Q: The target is coenzyme PQQ synthesis protein D (PqqD) from Cyclobacterium: MSSKQISRSDSYVFNEIEGDIVMMDVSNGSYATLNETGKSIWLLLENPKTISEITEALLAEYEVSKEQCEKTVNEFLKKMAEANAIVIK

The starting binder is this nanobody: QVQLVESGGGLVQAGGSLRLSCAASGSISGIYTMGWYRQAPGKQRELVAAISSGGSIDYADSVKGRFTISRDNAKNTVYLQMNSLKPGDTAVYYCNLELLSPHYSIGYWGQGTQVTVSS

Predicted structure:
């Protein structure tokens, strides 16, 4: 996981509405709303990144321990992968 | 990956009853809501009933007293008991599950089950 590249899936369209990212899977209508940290991670994935790169960027933005940041990032990425919103290579 | 499978729809006469089931498969943990929305032709999809992982229940005003939502936690299944059905209840009923986190929410829809109430 930590050395793999993470990128946005082509199956979702998204837009920013009222400060949140609102996303919908064009194939089945599943959806997501991302705020705060979730939005930050999604925006970082405009270009593919590793978990380490995502974590480093978030630690520069938020006052949180490295351990908690890694836990939050890993949990978020697992859920987004389960929803087919990201691709892990 | 979460999949939702609805069942129990069909054709019923006004005043009758139906029981819908929605089974959720996949990894479900944490804070979530499950429930039912419906959509009649030419109308917007509307909430019917929802139940949270903590047990809080919400009903649309139009169904209060006639519909009852319940949950079987062991099976990750929610049920909608629909009594005293009216022709205005005719719609496709969609199961919904929304996973909630401080940082995001992720929602899933079933494919829908048709409920038709004849007069």
């Amino acid at each position: 996981m930590s050395s793999k590249q993470i990128s946005r899936s082509d199956s979702y369209v998204f837009n920013e509405i009222e400060g949140d990212i609102v996303m919908m899977d064009v194939s089945n209508g599943s959806y997501a709303t991302l705020n705060e940290t979730g939005k930050s991670i999604w925006l970082l994935l405009e270009n593919p990144k590793t978990i380490s790169e995502i974590t480093e960027a978030l630690l520069a933005e938020y006052e949180v321990s490295k351990e908690q940041c890694e836990k939050t990032v890993n949990e978020f990425l697992k859920k987004m992968a389960e929803a087919n919103a990201i691709v892990i290579k | 990956q979460v999949q939702l499978v609805e069942s129990g729809g069909g054709l019923v006469q006004a005043g009758g009853s139906l029981r819908l089931s929605c089974a959720a498969s996949g990894s479900i943990s944490g804070i979530y809501t499950m429930g039912w929305y419906r959509q009649a032709p030419g109308k917007q999809r509307e909430l019917v009933a929802a139940i949270s992982s903590g047990g809080s229940i919400d009903y649309a005003d139009s169904v209060k007293g006639r519909f009852t939502i319940s949950r079987d936690n062991a099976k990750n299944t929610v049920y909608l008991q629909m009594n005293s059905l009216k022709p205005g209840d005719t719609a496709v009923y969609y199961c919904n599950l929304e996973l909630l986190s401080p940082h995001y929410s992720i929602g899933y829809w079933g494919q829908g089950t048709q409920v038709t109430v004849s007069s």

Where do they meet?

A: Mainly at the binder's CDR3 loop. All structures and outcomes here are computed, not measured. Numbering runs sequentially along each chain, without an antibody scheme.

Binder residues His103, Ser105 and Gly107 form backbone-to-backbone hydrogen bonds with Asn35, Thr33 and Tyr31, respectively, along a target strand and its adjoining loop. Binder Tyr104 rests against target Leu34 and the helix residues Phe76 and Lys79, while binder Ile106 meets Lys79 and Met80. Each trial is compared with the best design so far, the template.

Q: What does Leu99 to Tyr do in the binder's CDR3?

A: Predicted affinity increases, and this becomes the template. Leucine has no stable target contact, whereas tyrosine lies against target Lys79, whose long hydrocarbon stem plausibly suits an aromatic ring. Binder Ser29 also gains a backbone hydrogen bond to Lys79, and binder Glu98 now packs and hydrogen-bonds with target Tyr31.

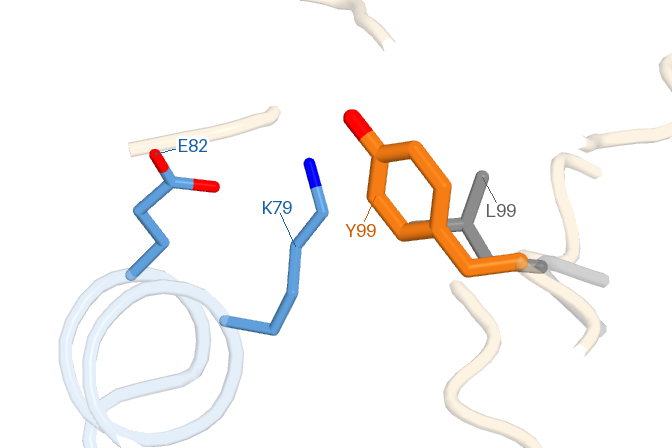
Leu99 to Tyr near target Lys79 and Glu82, with the old side chain gray, the new one orange and target residues blue. Dashes in these pictures mark polar contacts in a single prediction; the text goes by what most predictions agree on, which may be fewer bonds.

Q: And Pro102 to Arg, in the same loop?

A: The modelled interface deteriorates sharply. Proline only grazes target Asn35, and the arginine variant cannot be placed reliably. So slight a contact does not explain the loss; proline's rigidity may help shape the loop.

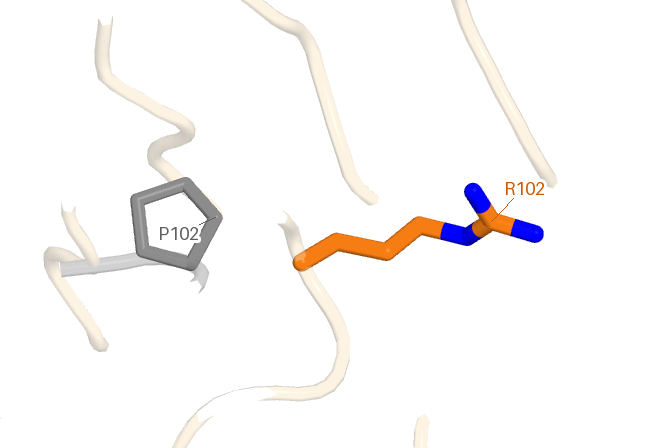
Pro102 to Arg, with no target residue near enough to draw.

Q: What about Tyr104 to Gln?

A: Predicted affinity decreases greatly. Tyrosine fits against target Leu34, Phe76 and Lys79, and with glutamine no dependable binding arrangement emerges. A smaller, polar amide is probably a poor substitute for a ring on this largely hydrophobic patch.

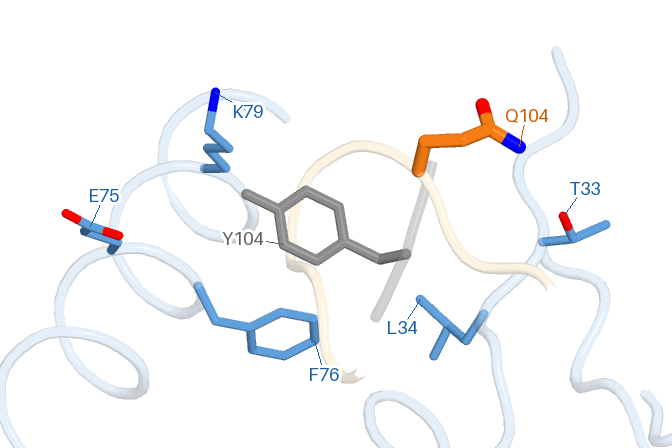
Tyr104 to Gln, with target Leu34, Phe76 and Lys79.

Q: How does Tyr108 to His fare, at the end of CDR3?

A: It brings a large decrease in predicted affinity. Tyrosine contacts target Ser30 and Ala83, spanning strand and helix, while the histidine variant's position is uncertain. The smaller, more polar ring may bridge them less well.

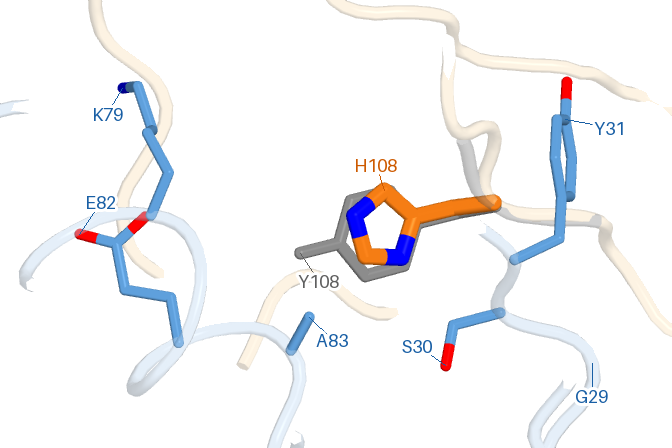
Tyr108 to His, overlaid on the template's pose, near target Ser30 and Ala83.

Q: Suppose Ser29 to Gln in CDR1 comes with Tyr104 to Asp and Tyr108 to Lys?

A: The modelled interface deteriorates severely, leaving no trustworthy pose. In the template, Ser29 hydrogen-bonds to target Lys79 and both tyrosines supply packing. Charges in place of those rings are plausibly costly, but the three effects cannot be separated.

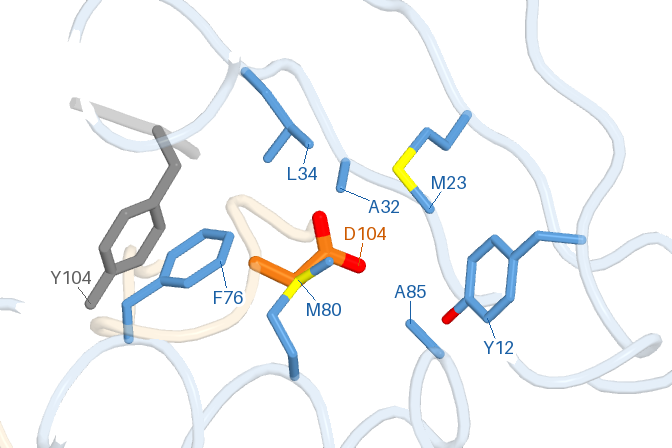
Tyr104 to Asp, superposed on the template's pose, with target Leu34, Phe76 and Met80.

Q: What comes of Ser105 to Ile?

A: The modelled interface improves, so Ile105 joins Tyr99 in the template. Both serine and isoleucine make the same backbone hydrogen bond with target Thr33, so contacts do not explain the gain. Beta-branched residues favor extended backbones, which might steady this pairing.

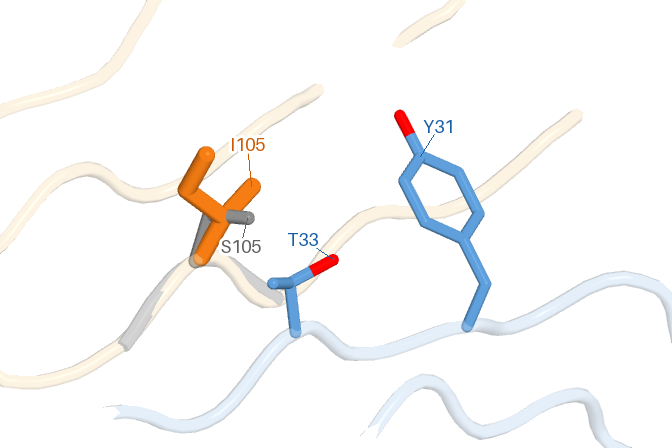
Ser105 to Ile beside target Tyr31 and Thr33.

Q: What if Ile105 to Leu, Ile106 to Leu and Gly107 to Ser are combined?

A: Predicted affinity decreases steeply. In the template, this stretch pairs with target Thr33 and Tyr31 and sets Ile106 against target Lys79 and Met80; the variant has no reliable placement. Losing beta-branching or adding a side chain at 107 could disturb the fit.

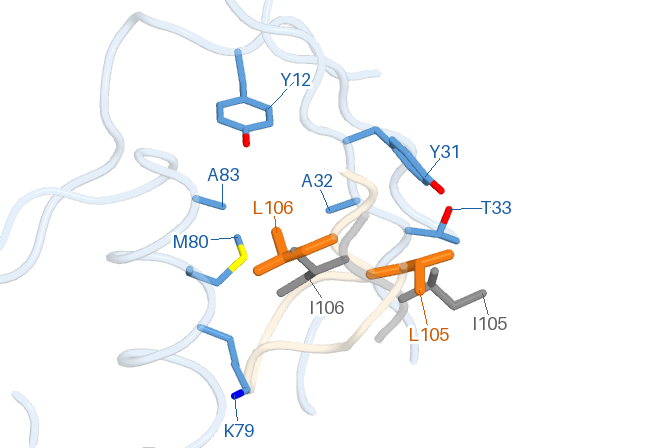
Ile105 to Leu and Ile106 to Leu, laid onto the template's pose, with target Thr33, Lys79 and Met80.

Q: And Ser29 to Ala with Tyr99 to Phe and Tyr108 to Ser?

A: The modelled interface deteriorates greatly, and the binder's position becomes unclear. Ser29 and Tyr99, both in contact with target Lys79, lose their hydroxyls, and the ring against target Ser30 and Ala83 disappears. Any of these could contribute.

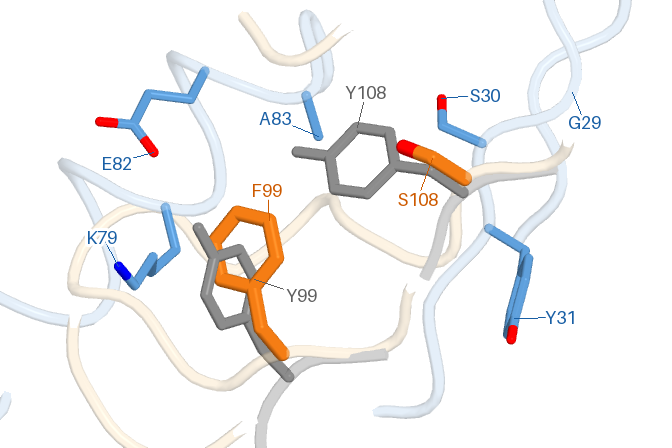
Tyr108 to Ser and Tyr99 to Phe, overlaid on the template's pose, near target Ser30, Lys79 and Ala83.

Q: How does Pro102 to Arg behave with Ile105 present?

A: Again predicted affinity decreases sharply. Proline's light touch on target Asn35 gives way to an unresolved complex. The same result in two backgrounds suggests that the loop needs proline's constraint or tolerates arginine poorly.

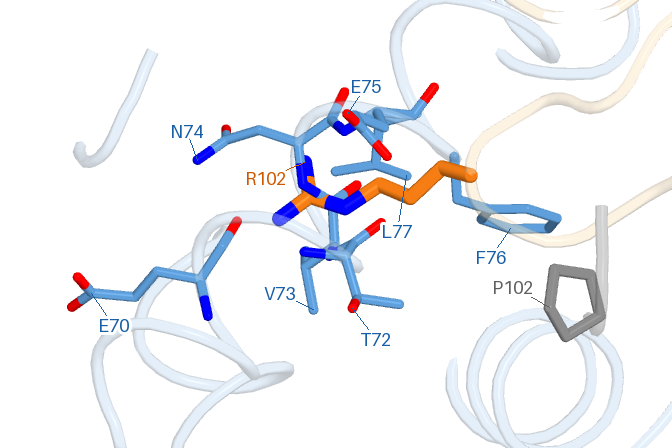
Pro102 to Arg, superposed on the template's pose, with target Thr72, Glu75 and Phe76.

Q: What happens with Pro102 to Tyr, Gly107 to Trp and Tyr108 to Phe?

A: The modelled interface deteriorates badly, with no credible pose. Tryptophan may crowd the place where glycine pairs with target Tyr31. With the proline also gone, this trial cannot tell whether phenylalanine alone would preserve the packing against target Ser30 and Ala83.

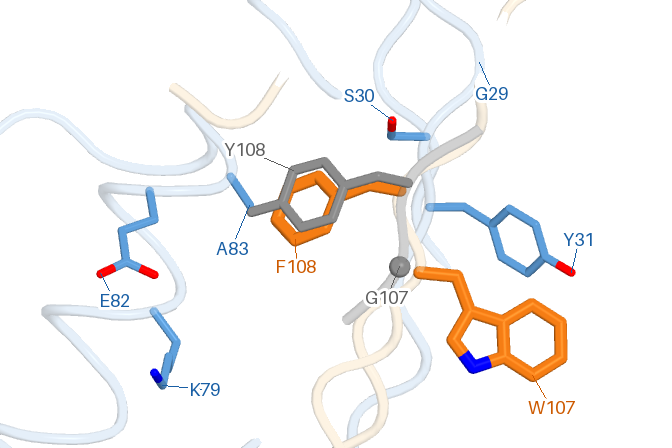
Gly107 to Trp and Tyr108 to Phe near target Ser30, Tyr31 and Ala83.

Q: And Pro102 to Met, His103 to Tyr and Ile106 to Arg?

A: A large decrease in predicted affinity follows. The template's His103 contacts target Asn35 and Thr37, and its Ile106 meets target Lys79 and Met80; the new contacts cannot be assigned. Arginine would put positive charge beside a lysine, though that is only one possible cause.

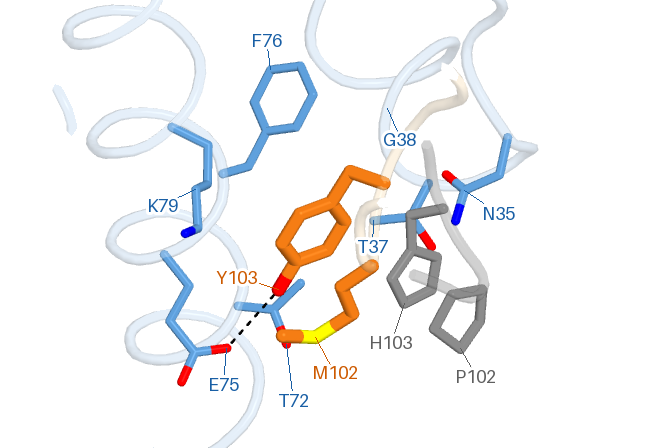
Pro102 to Met and His103 to Tyr, with target Asn35, Thr37 and Phe76.

Q: What does Gly107 to Leu do by itself?

A: Predicted affinity decreases greatly. Glycine bonds backbone to backbone with target Tyr31, whereas the leucine variant finds no convincing fit. Serine and tryptophan here also appear in much poorer designs, suggesting little room for a side chain.

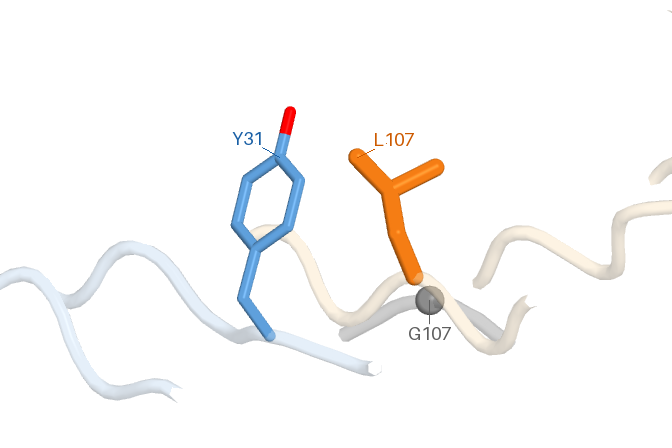
Gly107 to Leu beside target Tyr31.

Q: How about Met34 to Arg in CDR1, with Leu97 to Phe and His103 to Gly in CDR3?

A: The modelled interface improves greatly, and all three mutations enter the template. Binder position 34 has no persistent target contact before or after, while Phe97 newly brushes target Tyr31. Gly103 gives up histidine's packing against target Thr37 but keeps the backbone bond to Asn35.

Elsewhere, binder Val2 gains packing against target Glu82, and binder Ser29 gains packing against target Lys78 and a backbone hydrogen bond to Glu82. The binder may settle closer to the helix, but no single mutation can be credited.

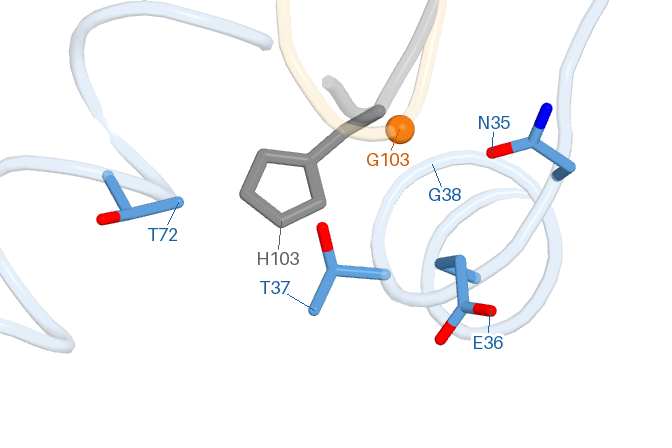
His103 to Gly near target Asn35 and Thr37.

Q: What is the effect of Tyr104 to Met?

A: Predicted affinity decreases steeply. In this template tyrosine contacts target Phe76 and Lys79; methionine reaches both, plus Leu34 and Met80, and binder Trp109 gains a backbone bond to target Ser30. However, binder Ser29 loses its Lys78 packing and its backbone bond to Glu82, and binder Tyr108 leaves Ser30. The ring may position the binder in a way a flexible chain cannot.

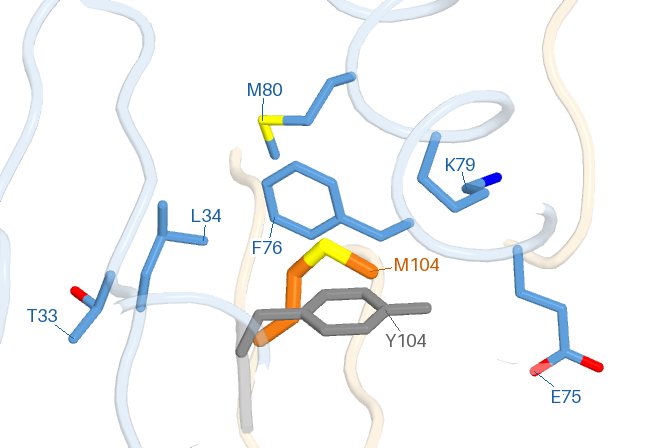
Tyr104 to Met among target Leu34, Phe76, Lys79 and Met80.

Q: And Ser27 to Val, in CDR1?

A: Predicted affinity is essentially unchanged, and the template keeps serine. Either residue merely skims target Glu82, so there is apparently little to gain or lose.

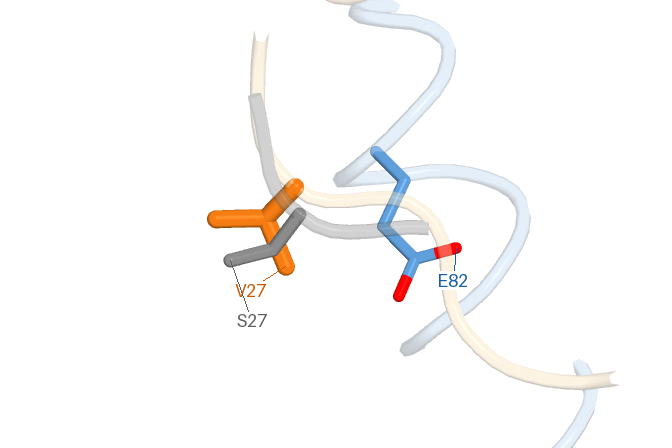
Ser27 to Val near target Glu82.

Q: What follows from Tyr104 to Arg?

A: The modelled interface deteriorates severely. Tyrosine's packing against target Phe76 and Lys79 gives way to an uncertain pose. Charge repulsion from Lys79 may contribute, but the missing aromatic ring is what every replacement here shares.

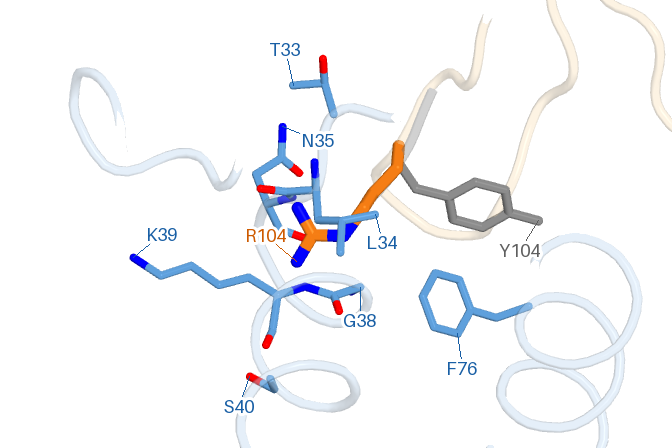
Tyr104 to Arg, laid onto the template's pose, with target Leu34, Asn35 and Phe76.

Q: How does Tyr32 to Gln, in CDR1, turn out?

A: Predicted affinity decreases. Tyrosine lightly touches target Lys79 and Glu82, while glutamine makes no lasting contact. Binder Ser29 loses its Lys78 packing and its hydrogen bonds to Glu82, although binder Tyr104 gains contact with target Leu34 and Trp109 a backbone bond to target Ser30. Tyr32 may help hold CDR1 against the helix.

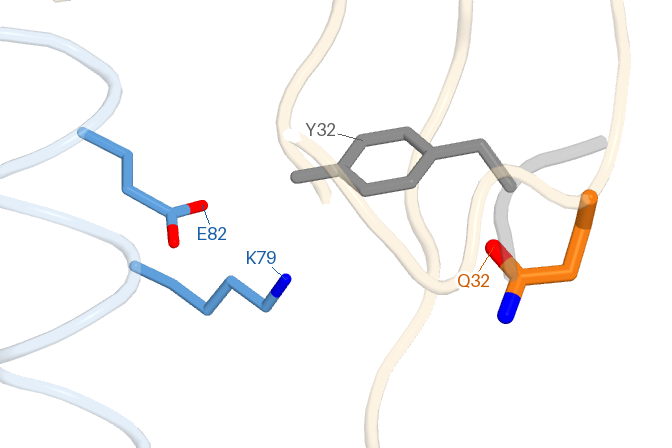
Tyr32 to Gln beside target Lys79 and Glu82.

Q: And Ile28 to Arg, in the same loop?

A: The modelled interface deteriorates. Isoleucine just reaches target Glu82, and arginine forms no stable contact despite the opposite charge. Isoleucine may instead support the loop's shape.

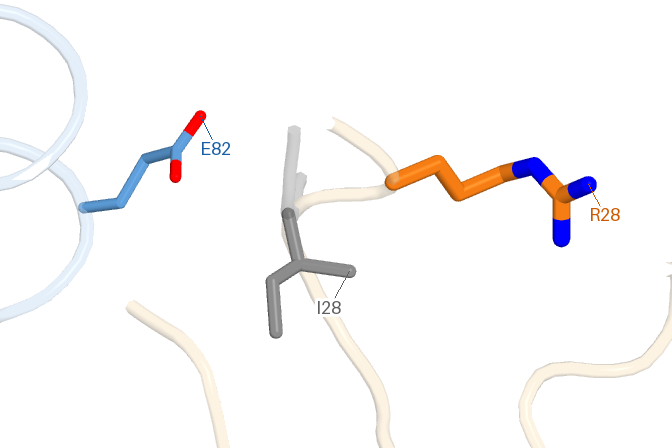
Ile28 to Arg near target Glu82.

Q: Which design is best overall?

A: The one carrying Met34 to Arg, Leu97 to Phe, Leu99 to Tyr, His103 to Gly and Ser105 to Ile. Its modelled interface is confidently placed and greatly improved over the start.

Its sequence is: QVQLVESGGGLVQAGGSLRLSCAASGSISGIYTRGWYRQAPGKQRELVAAISSGGSIDYADSVKGRFTISRDNAKNTVYLQMNSLKPGDTAVYYCNFEYLSPGYIIGYWGQGTQVTVSS

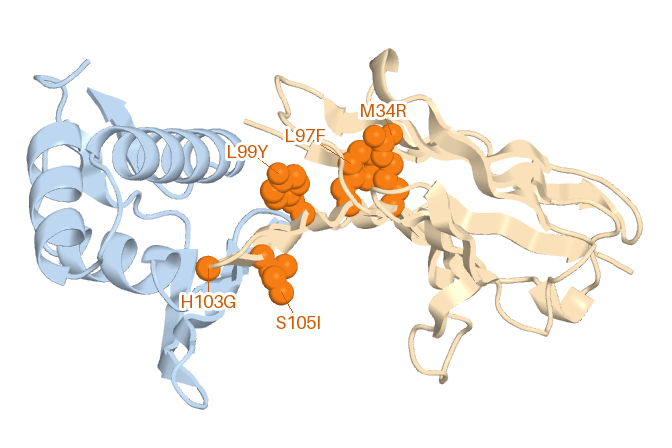
The final complex, with the target pale blue, the binder pale orange and side chains that differ from the start as orange spheres.

Q: What does this target want from a binder?

A: The predictions favor a CDR3 whose backbone at 103, 105 and 107 pairs with target Asn35, Thr33 and Tyr31, with isoleucine preferred to serine at 105 and glycine kept at 107. They favor tyrosines at 99, 104 and 108, which together with Ile106 cover the target helix from Phe76 to Ala83. Binder Val2 and Ser29 add hydrogen bonds to that helix, while Asn96, Glu98 and Trp109 engage target Tyr31. Arg34, Phe97 and Gly103 are supported only as a set.

They disfavor losing the ring at binder position 104, even for a hydrophobic chain that touches more residues, as well as histidine at 108, bulk at 107 and arginine in place of Pro102. Like that proline, binder Ile28 and Tyr32 appear worth keeping despite making only faint contact with the target.